Side-chain variants of a minibinder against the C2 domain of human cytosolic phospholipase A2 zeta

An exposed β-strand edge presents backbone amides and carbonyls that need new hydrogen-bond partners once water is displaced, while the nonpolar and charged side chains on either side call for matching surfaces of their own. The C2 domain of human cytosolic phospholipase A2 zeta posed this problem for a 78-residue minibinder. All structures were computer models, and the effect of each mutation on binding was predicted from them rather than measured.

Target sequence: EKRGPLWRHWRRETYPYYDLQVKVLRATNIRGTDLLSKADCYVQLWLPTASPSPAQTRIVANCSDPEWNETFHYQIHGAVKNVLELTLYDKDILGSDQLSLLLFDLRSLKCGQPHKHTF

Starting binder sequence: QKGPWQTLIVPLRAGDETITLEIRYRPNPGLSRAEGRRMVEIAIRGIRYLLRSPERAEFRELLEADLPFAKALLRELQ

In silico complex, binder last:
């Protein structure tokens, strides 16, 4: 069976791999769980389709506008749905309280373009 | 041969709170067969995890379509 130019495009479009860097710059307007003190914040990251386990930033103590500027590296397959999970935590003596869960669909960066099923 | 980096600043909001990311990405077409296989294995596990999560219901239809594709790709990379 002979294949033409579409075959070369199919291989490139169907199996794209990307290097991805996610740098967690900062957060703003973070309210801790105690009204009298500010949060001791960190961010947990997980990209389940690219990493077997989550990672996290360092803790920035007692701050409603923390800056982390920490970079996390991934390799992703652009043909599958890659959703980055970010969880903001407030660390206290007994553990961590979840403040926010944010989901970011990486397809908006064109690295997760729709999968083609016509081959 | 890798392409140039593309860079975006992404503010993500939850109520009044904002987390700001810098996201950089570039094509990486030079992955070996073994590296590709490992990535697809991780992707399959990730898809299954996301499908078990009710909070990700908005993505479920696309995730269900991705699973058989990823399994087929894994077989091709054996």

In the starting model, the binder's second strand paired with the target backbone between Asp19 and Thr28, and its two helices lay against an adjoining surface that included target Trp46, Pro48, Val80 and Lys81. Each variant carried one mutation and was compared with the parent, meaning the best design up to that point.

(1) Glu17Asn left predicted affinity about the same. On the binder's second strand, Glu17 had rested against target Ile30 and formed a hydrogen bond with target Ser100. The shorter, neutral asparagine kept the Ile30 contact but lost the hydrogen bond, which suggested that this bond contributed little. The starting design remained the parent.

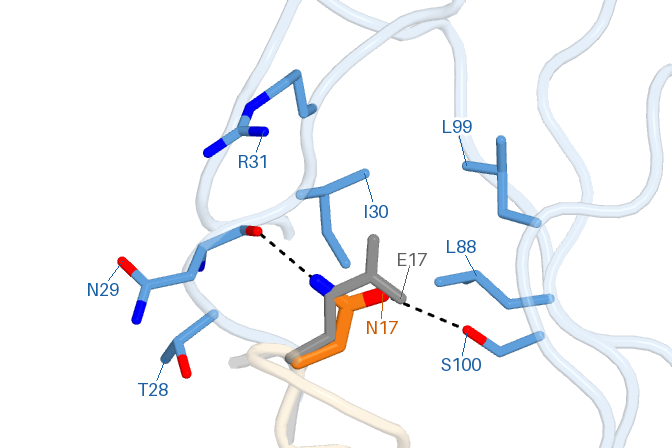
Glu17Asn is shown with the old side chain in gray, the new one in orange and target residues, including Asn29, Ile30 and Ser100, in blue. These views use one predicted model apiece and draw its polar contacts as dashes; the text goes by what most predictions agree on, which may be fewer bonds.

(2) The Arg24Tyr variant was predicted to bind about as well as the parent and was set aside. This second-strand position kept its backbone pairing with target Gln21, while a further hydrogen bond to that residue gave way to packing by the ring. Nearby, binder Glu22 stopped packing against target Lys23, as did binder Arg26 against target Asp19. The new contact may have offset these losses.

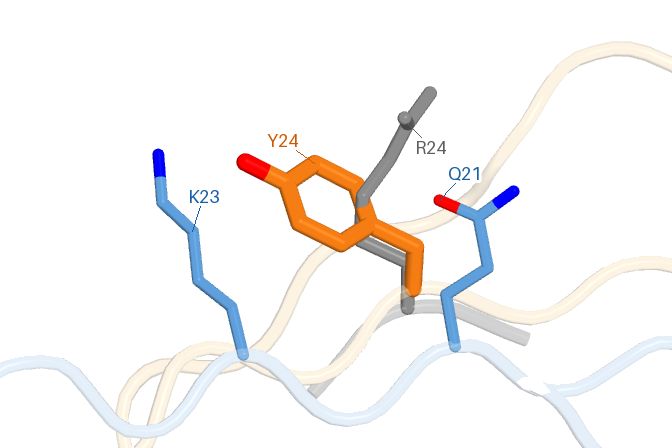
Arg24Tyr is shown beside target Gln21 and Lys23.

(3) Leu77Ile was computed to be neutral and was not retained. Near the end of the binder's second helix, leucine had only grazed target Tyr17, and isoleucine did the same. Moving a branch point at so peripheral a position evidently changed little at the interface.

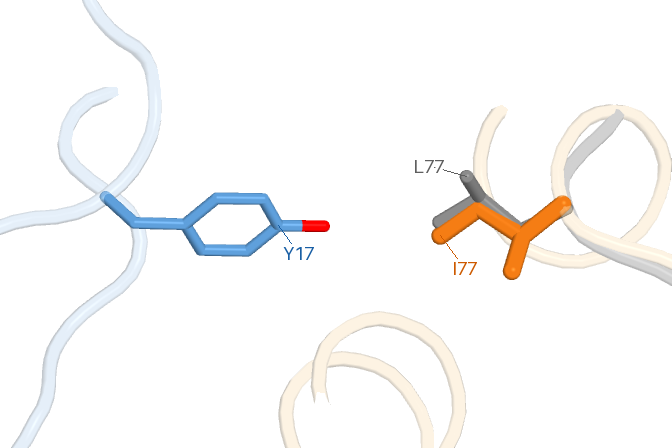
Leu77Ile is shown with target Tyr17.

(4) With Gly36Lys, predicted affinity increased greatly. Glycine, in the binder's first helix, had made only marginal contact with target Tyr17, whereas lysine lay against both Tyr15 and Tyr17 of the target. The methylene chain of lysine can cover an aromatic ring, and its charged tip can interact with the ring face or stay in water. The gain plausibly came from this added packing, perhaps helped by lysine's greater tendency to form a helix. This variant became the parent.

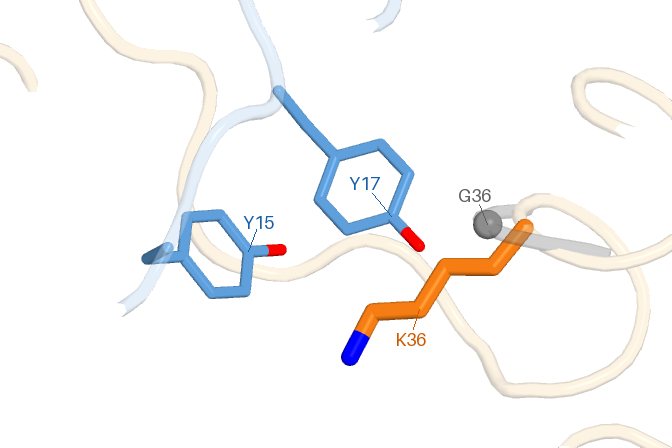
Gly36Lys is shown with target Tyr15 and Tyr17.

(5) Arg24His made the modelled interaction neither stronger nor weaker, so arginine was kept. Like tyrosine before it, histidine preserved the backbone pairing with target Gln21 and replaced the additional hydrogen bond with packing. The similar results for three different side chains suggested that this strand position worked mainly through its backbone.

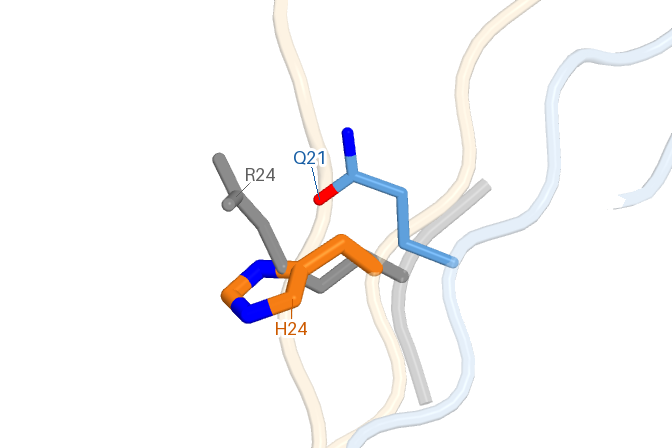
Arg24His is shown next to target Gln21.

(6) Predicted affinity held steady with Asp16Pro, which was not carried forward. In the loop between the binder's first two strands, both residues made a backbone hydrogen bond to target Asn29, so that bond did not require the carboxylate. The turn appeared to accommodate proline's restricted backbone. A contact also arose elsewhere, between binder Phe69 and target Arg11, without evident benefit.

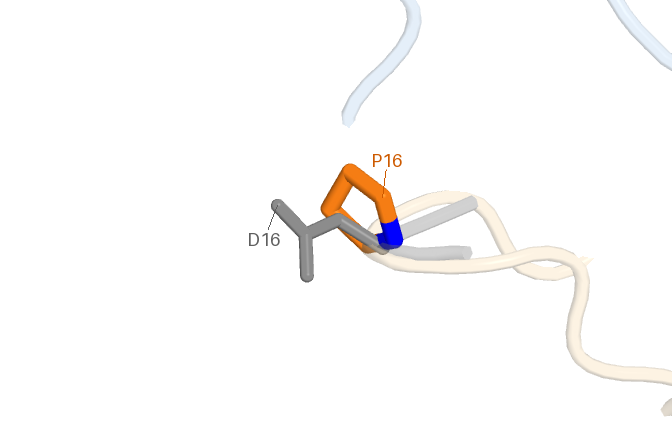
Asp16Pro is shown with no target residue close enough to be drawn.

(7) The Ile23Tyr variant was predicted to bind no better or worse, and the parent stood. From the second strand, isoleucine had contacted target Phe104 and Leu109. Tyrosine kept Leu109, exchanged Phe104 for target Leu20 and Leu106, and formed a hydrogen bond to the Leu106 backbone. Meanwhile, binder Ala14 traded target Leu102 for Pro114, and binder Tyr25 lost its packing against target Leu109. The larger ring seemed to redistribute contacts without improving the overall fit.

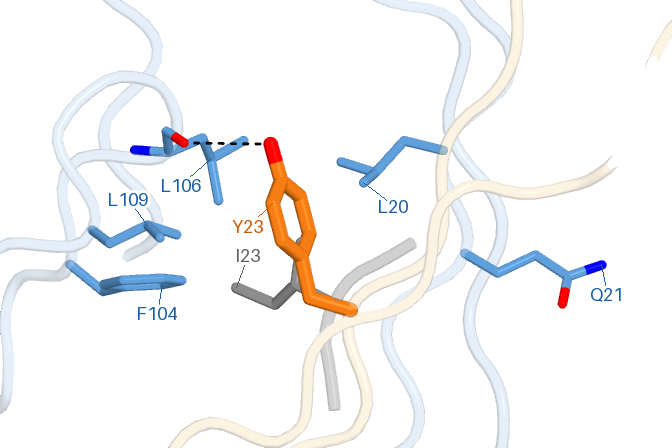
Ile23Tyr is shown among target Leu20, Gln21, Phe104, Leu106 and Leu109.

(8) Arg56Ala was computed to be favorable. In the loop between the binder's helices, arginine had formed a salt bridge with target Glu85 and leaned on target Leu103, whereas alanine retained only a faint contact with Leu103. New packing appeared around it, as binder Tyr49, Leu50 and Glu55 met target Glu85, Val83 and Leu101, respectively. Removing the long side chain may have let these neighbors settle closer, outweighing an ion pair that carried costs in desolvation and lost flexibility. The new parent contained both Gly36Lys and Arg56Ala.

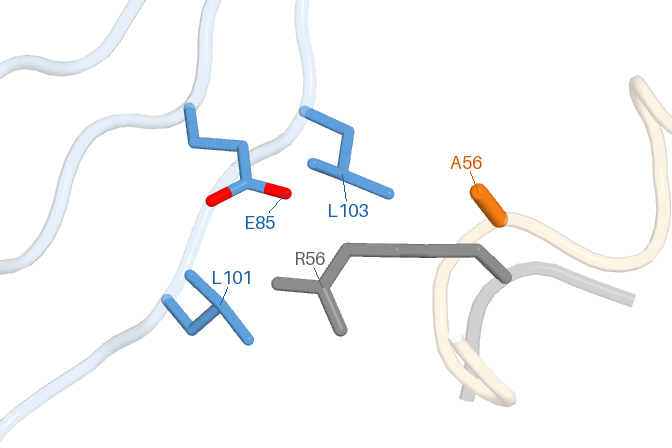
Arg56Ala is shown with target Glu85, Leu101 and Leu103.

(9) Thr20Ala had no appreciable effect on predicted affinity and was dropped. Threonine, on the second strand, had paired with the backbone of target Leu25 and Arg26 while resting against Arg26. Alanine preserved these interactions and also touched Leu25, so the threonine hydroxyl appeared dispensable.

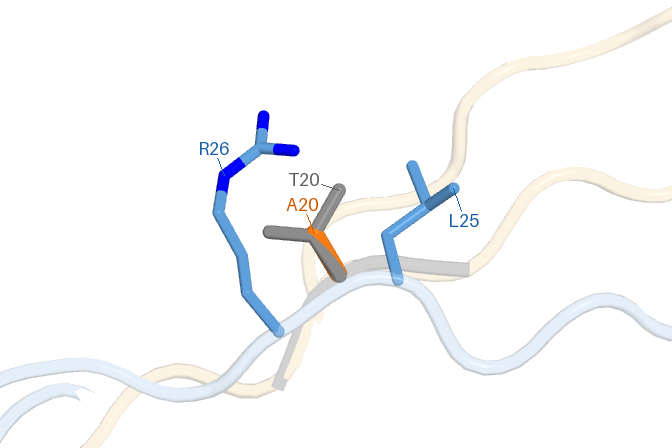
Thr20Ala is shown alongside target Leu25 and Arg26.

(10) For Leu62Tyr, the modelled interaction stayed about as strong, and leucine was retained. Either residue at this second-helix position lay against target Lys81. Aliphatic and aromatic groups can both cover the nonpolar part of a lysine, and the tyrosine hydroxyl gained no hydrogen bond to the target.

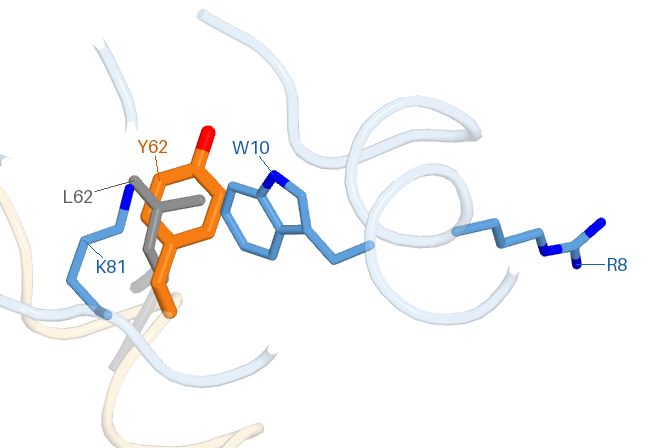
Leu62Tyr is shown with target Arg8, Trp10 and Lys81.

(11) Asp66Val was computed to be neither favorable nor unfavorable, leaving the parent in place. From the second helix, aspartate had contacted target Val80 and hydrogen-bonded to the backbone of target Lys81. Valine lost both interactions and merely brushed target Ala79 and Lys81, while binder Ala43 picked up contact with Val80. That contact, or relief from the cost of desolvating a carboxylate, may have compensated.

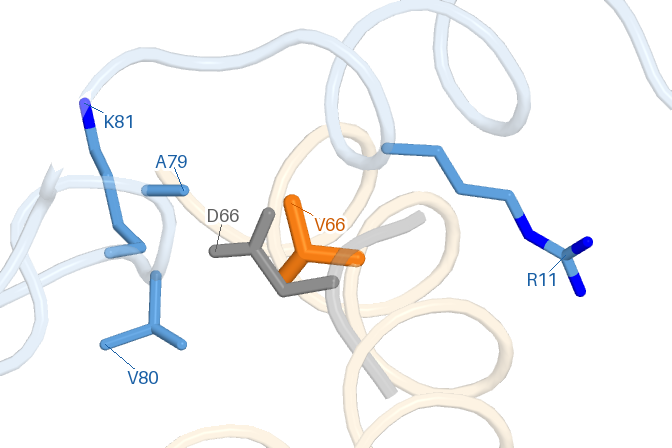
Asp66Val is shown near target Arg11, Ala79, Val80 and Lys81.

(12) The Ala43Leu variant was predicted to bind about as tightly as the parent and was not adopted. In the parent's first helix, alanine had scarcely reached target Thr49 and Val80. Leucine packed against both and extended to target His77. The contacts did not explain why this fuller packing brought no gain.

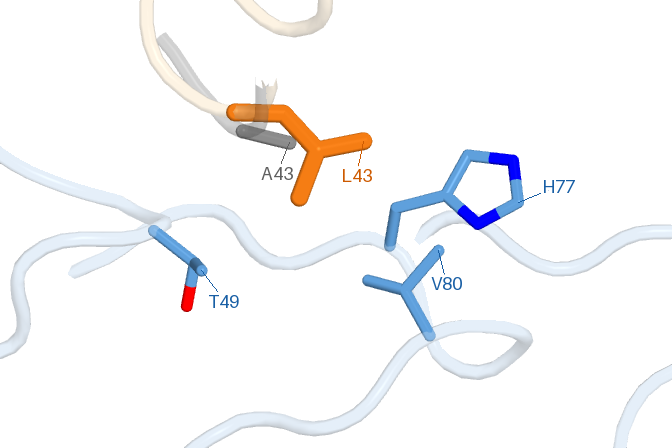
Ala43Leu is shown with target Thr49, His77 and Val80.

(13) Glu55Val produced little change in predicted affinity, and glutamate stayed. In the loop between the helices, both side chains lay against target Leu101 and Leu103. Valine is a natural partner for leucines, but the methylene groups of glutamate may already have supplied comparable nonpolar contact.

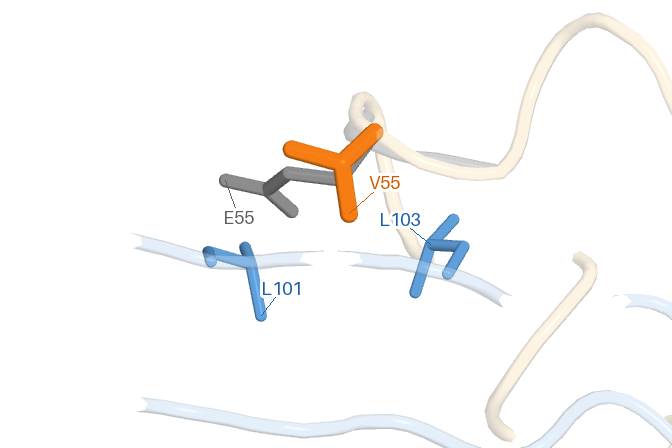
Glu55Val is shown beside target Leu101 and Leu103.

(14) With Glu17Gln, the modelled interaction was essentially as strong as before, and the mutation was not kept. Glutamine maintained the strand's contact with target Ile30 but, like asparagine, lacked the hydrogen bond to target Ser100. Because glutamine matches glutamate in length, this result reinforced the inference that neither the charge nor that bond was important.

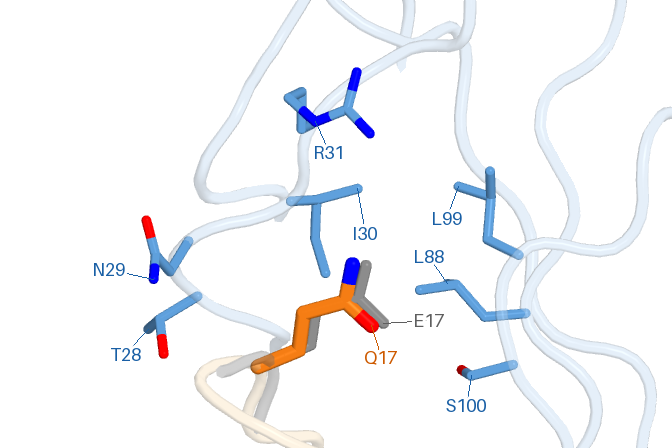
Glu17Gln is shown with target residues including Thr28, Ile30, Leu99 and Ser100.

(15) Tyr49Ile was computed to be roughly neutral, so the parent was unchanged. Tyrosine, in the first helix, had contacted target Trp46, Pro48 and Glu85 and formed a hydrogen bond with Glu85. Isoleucine kept only Trp46, while binder Tyr25 gained a hydrogen bond to the backbone of target Leu109. Nonpolar contact with the tryptophan may have been sufficient, or the new bond may have made up the difference.

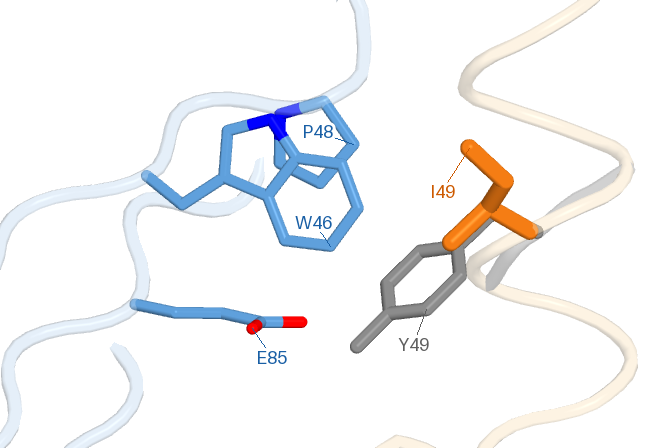
Tyr49Ile is shown with target Trp46, Pro48 and Glu85.

(16) Predicted affinity neither increased nor decreased appreciably with Thr20Val, which was set aside. Valine, similar in shape to threonine but nonpolar, preserved the strand pairing and the contact with target Arg26, and added packing against target Leu25. Elsewhere, binder Tyr25 bonded to the backbone of target Leu109, and binder Lys36 regained a contact with target Tyr15 that the current parent's model lacked. These small differences apparently carried little weight.

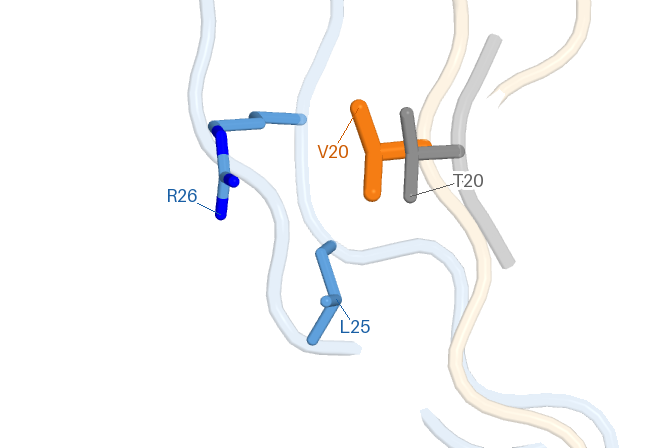
Thr20Val is shown next to target Leu25 and Arg26.

(17) The Gly46Asp variant was predicted to bind far more weakly and was rejected. Both residues at this first-helix position made only slight contact with target Pro48 and Thr49, but the surrounding interface changed. Binder Ile42 lost its packing against target Ala50 and Ser51, and binder Tyr49 lost its contact with target Pro48. Glycine probably allowed the helix to approach this target loop closely, whereas aspartate added bulk and a charge without a partner. This variant alone could not separate the effects of size and charge.

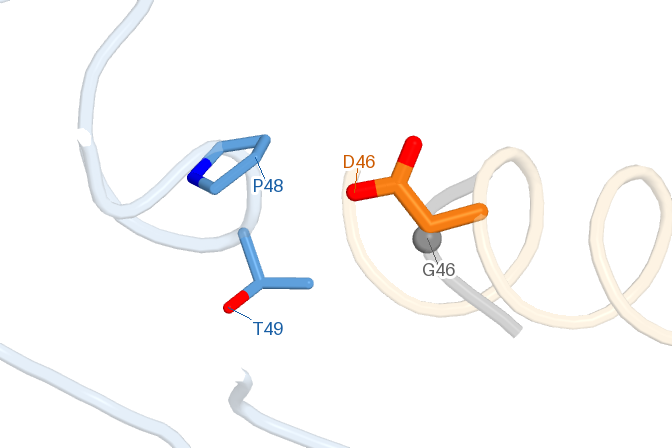
Gly46Asp is shown near target Pro48 and Thr49, with the old binder laid onto the new pose.

(18) Thr20Leu left the strength of the modelled interaction about the same, and threonine was retained. Like alanine and valine, leucine kept the backbone bonds to target Leu25 and Arg26 and packed against both, where threonine had packed against Arg26 alone. A remote contact also appeared between binder Phe69 and target Trp7. Across the residues tried at position 20, side-chain size seemed to matter little.

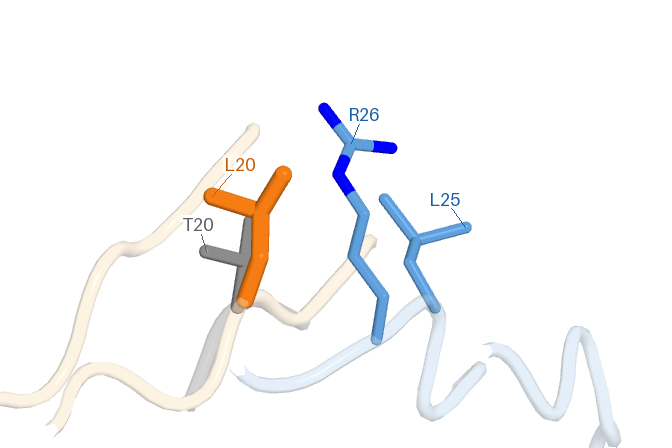
Thr20Leu is shown with target Leu25 and Arg26.

(19) The Glu22Phe variant was predicted to bind much as the parent did and did not replace it. Both residues paired with the backbone of target Lys23 and lay against target Lys23 and Leu25. Further along the second strand, binder Ile23 and Arg24 gained packing against target Val22 and Gln21, respectively. Glutamate had formed no salt bridge with the lysine, which may explain why an uncharged ring could stand in for it.

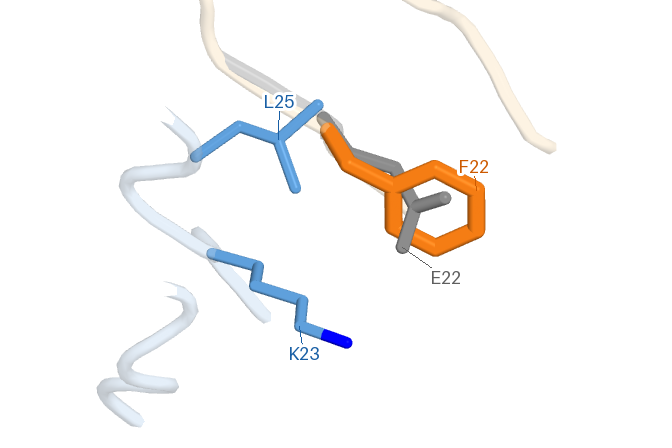
Glu22Phe is shown alongside target Lys23 and Leu25.

The best design overall was variant 8, which combined Gly36Lys and Arg56Ala. It was predicted to bind far more tightly than the starting design, and its interface was modelled with confidence.

Final binder sequence: QKGPWQTLIVPLRAGDETITLEIRYRPNPGLSRAEKRRMVEIAIRGIRYLLRSPEAAEFRELLEADLPFAKALLRELQ

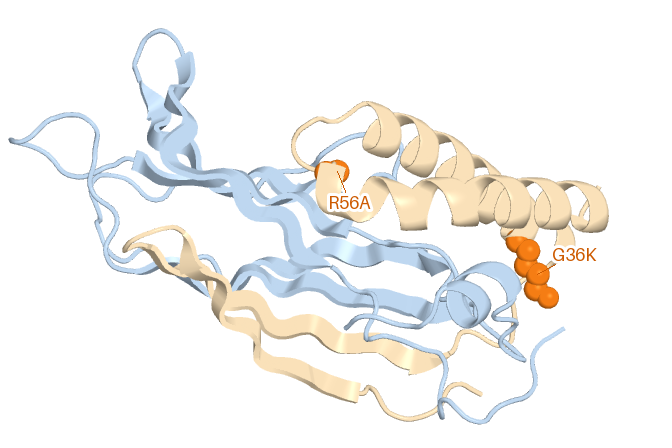
The whole final complex is shown with the target in pale blue, the binder in pale orange and the side chains that differ from the start as orange spheres.

Taken together, the predictions favored a binder that extended the target's sheet, with binder positions 18, 20, 22, 24, 26 and 28 pairing along the target backbone from Thr28 to Tyr17. Positions 20, 22 and 24 accepted varied side chains, all of which preserved that pairing. Nonpolar binder residues on the two strands, including Val10, Leu12, Ile19, Leu21 and Ile23, covered target Val22, Val24, Leu86, Leu102 and Phe104. On the helices, binder Met39, Ile42, Ile47, Leu50, Phe59 and Phe69 supplied further nonpolar contact. Of these nonpolar residues only Ile23 was varied, so the roles of the others rested on modelled contacts alone. At position 49, either tyrosine or isoleucine served against target Trp46.

The clearest preferences lay in the binder's first helix and the loop after it. The predictions favored a long side chain, here lysine, at position 36 against target Tyr17; a small one, alanine, in place of arginine at position 56 near target Glu85 and Leu103; and glycine at position 46 opposite target Pro48 and Thr49. Aspartate at position 46 was the mutation to avoid, and by inference other bulky or charged residues there also carried risk. Larger side chains at positions 23, 43 and 62 brought no predicted benefit, even where they added contacts.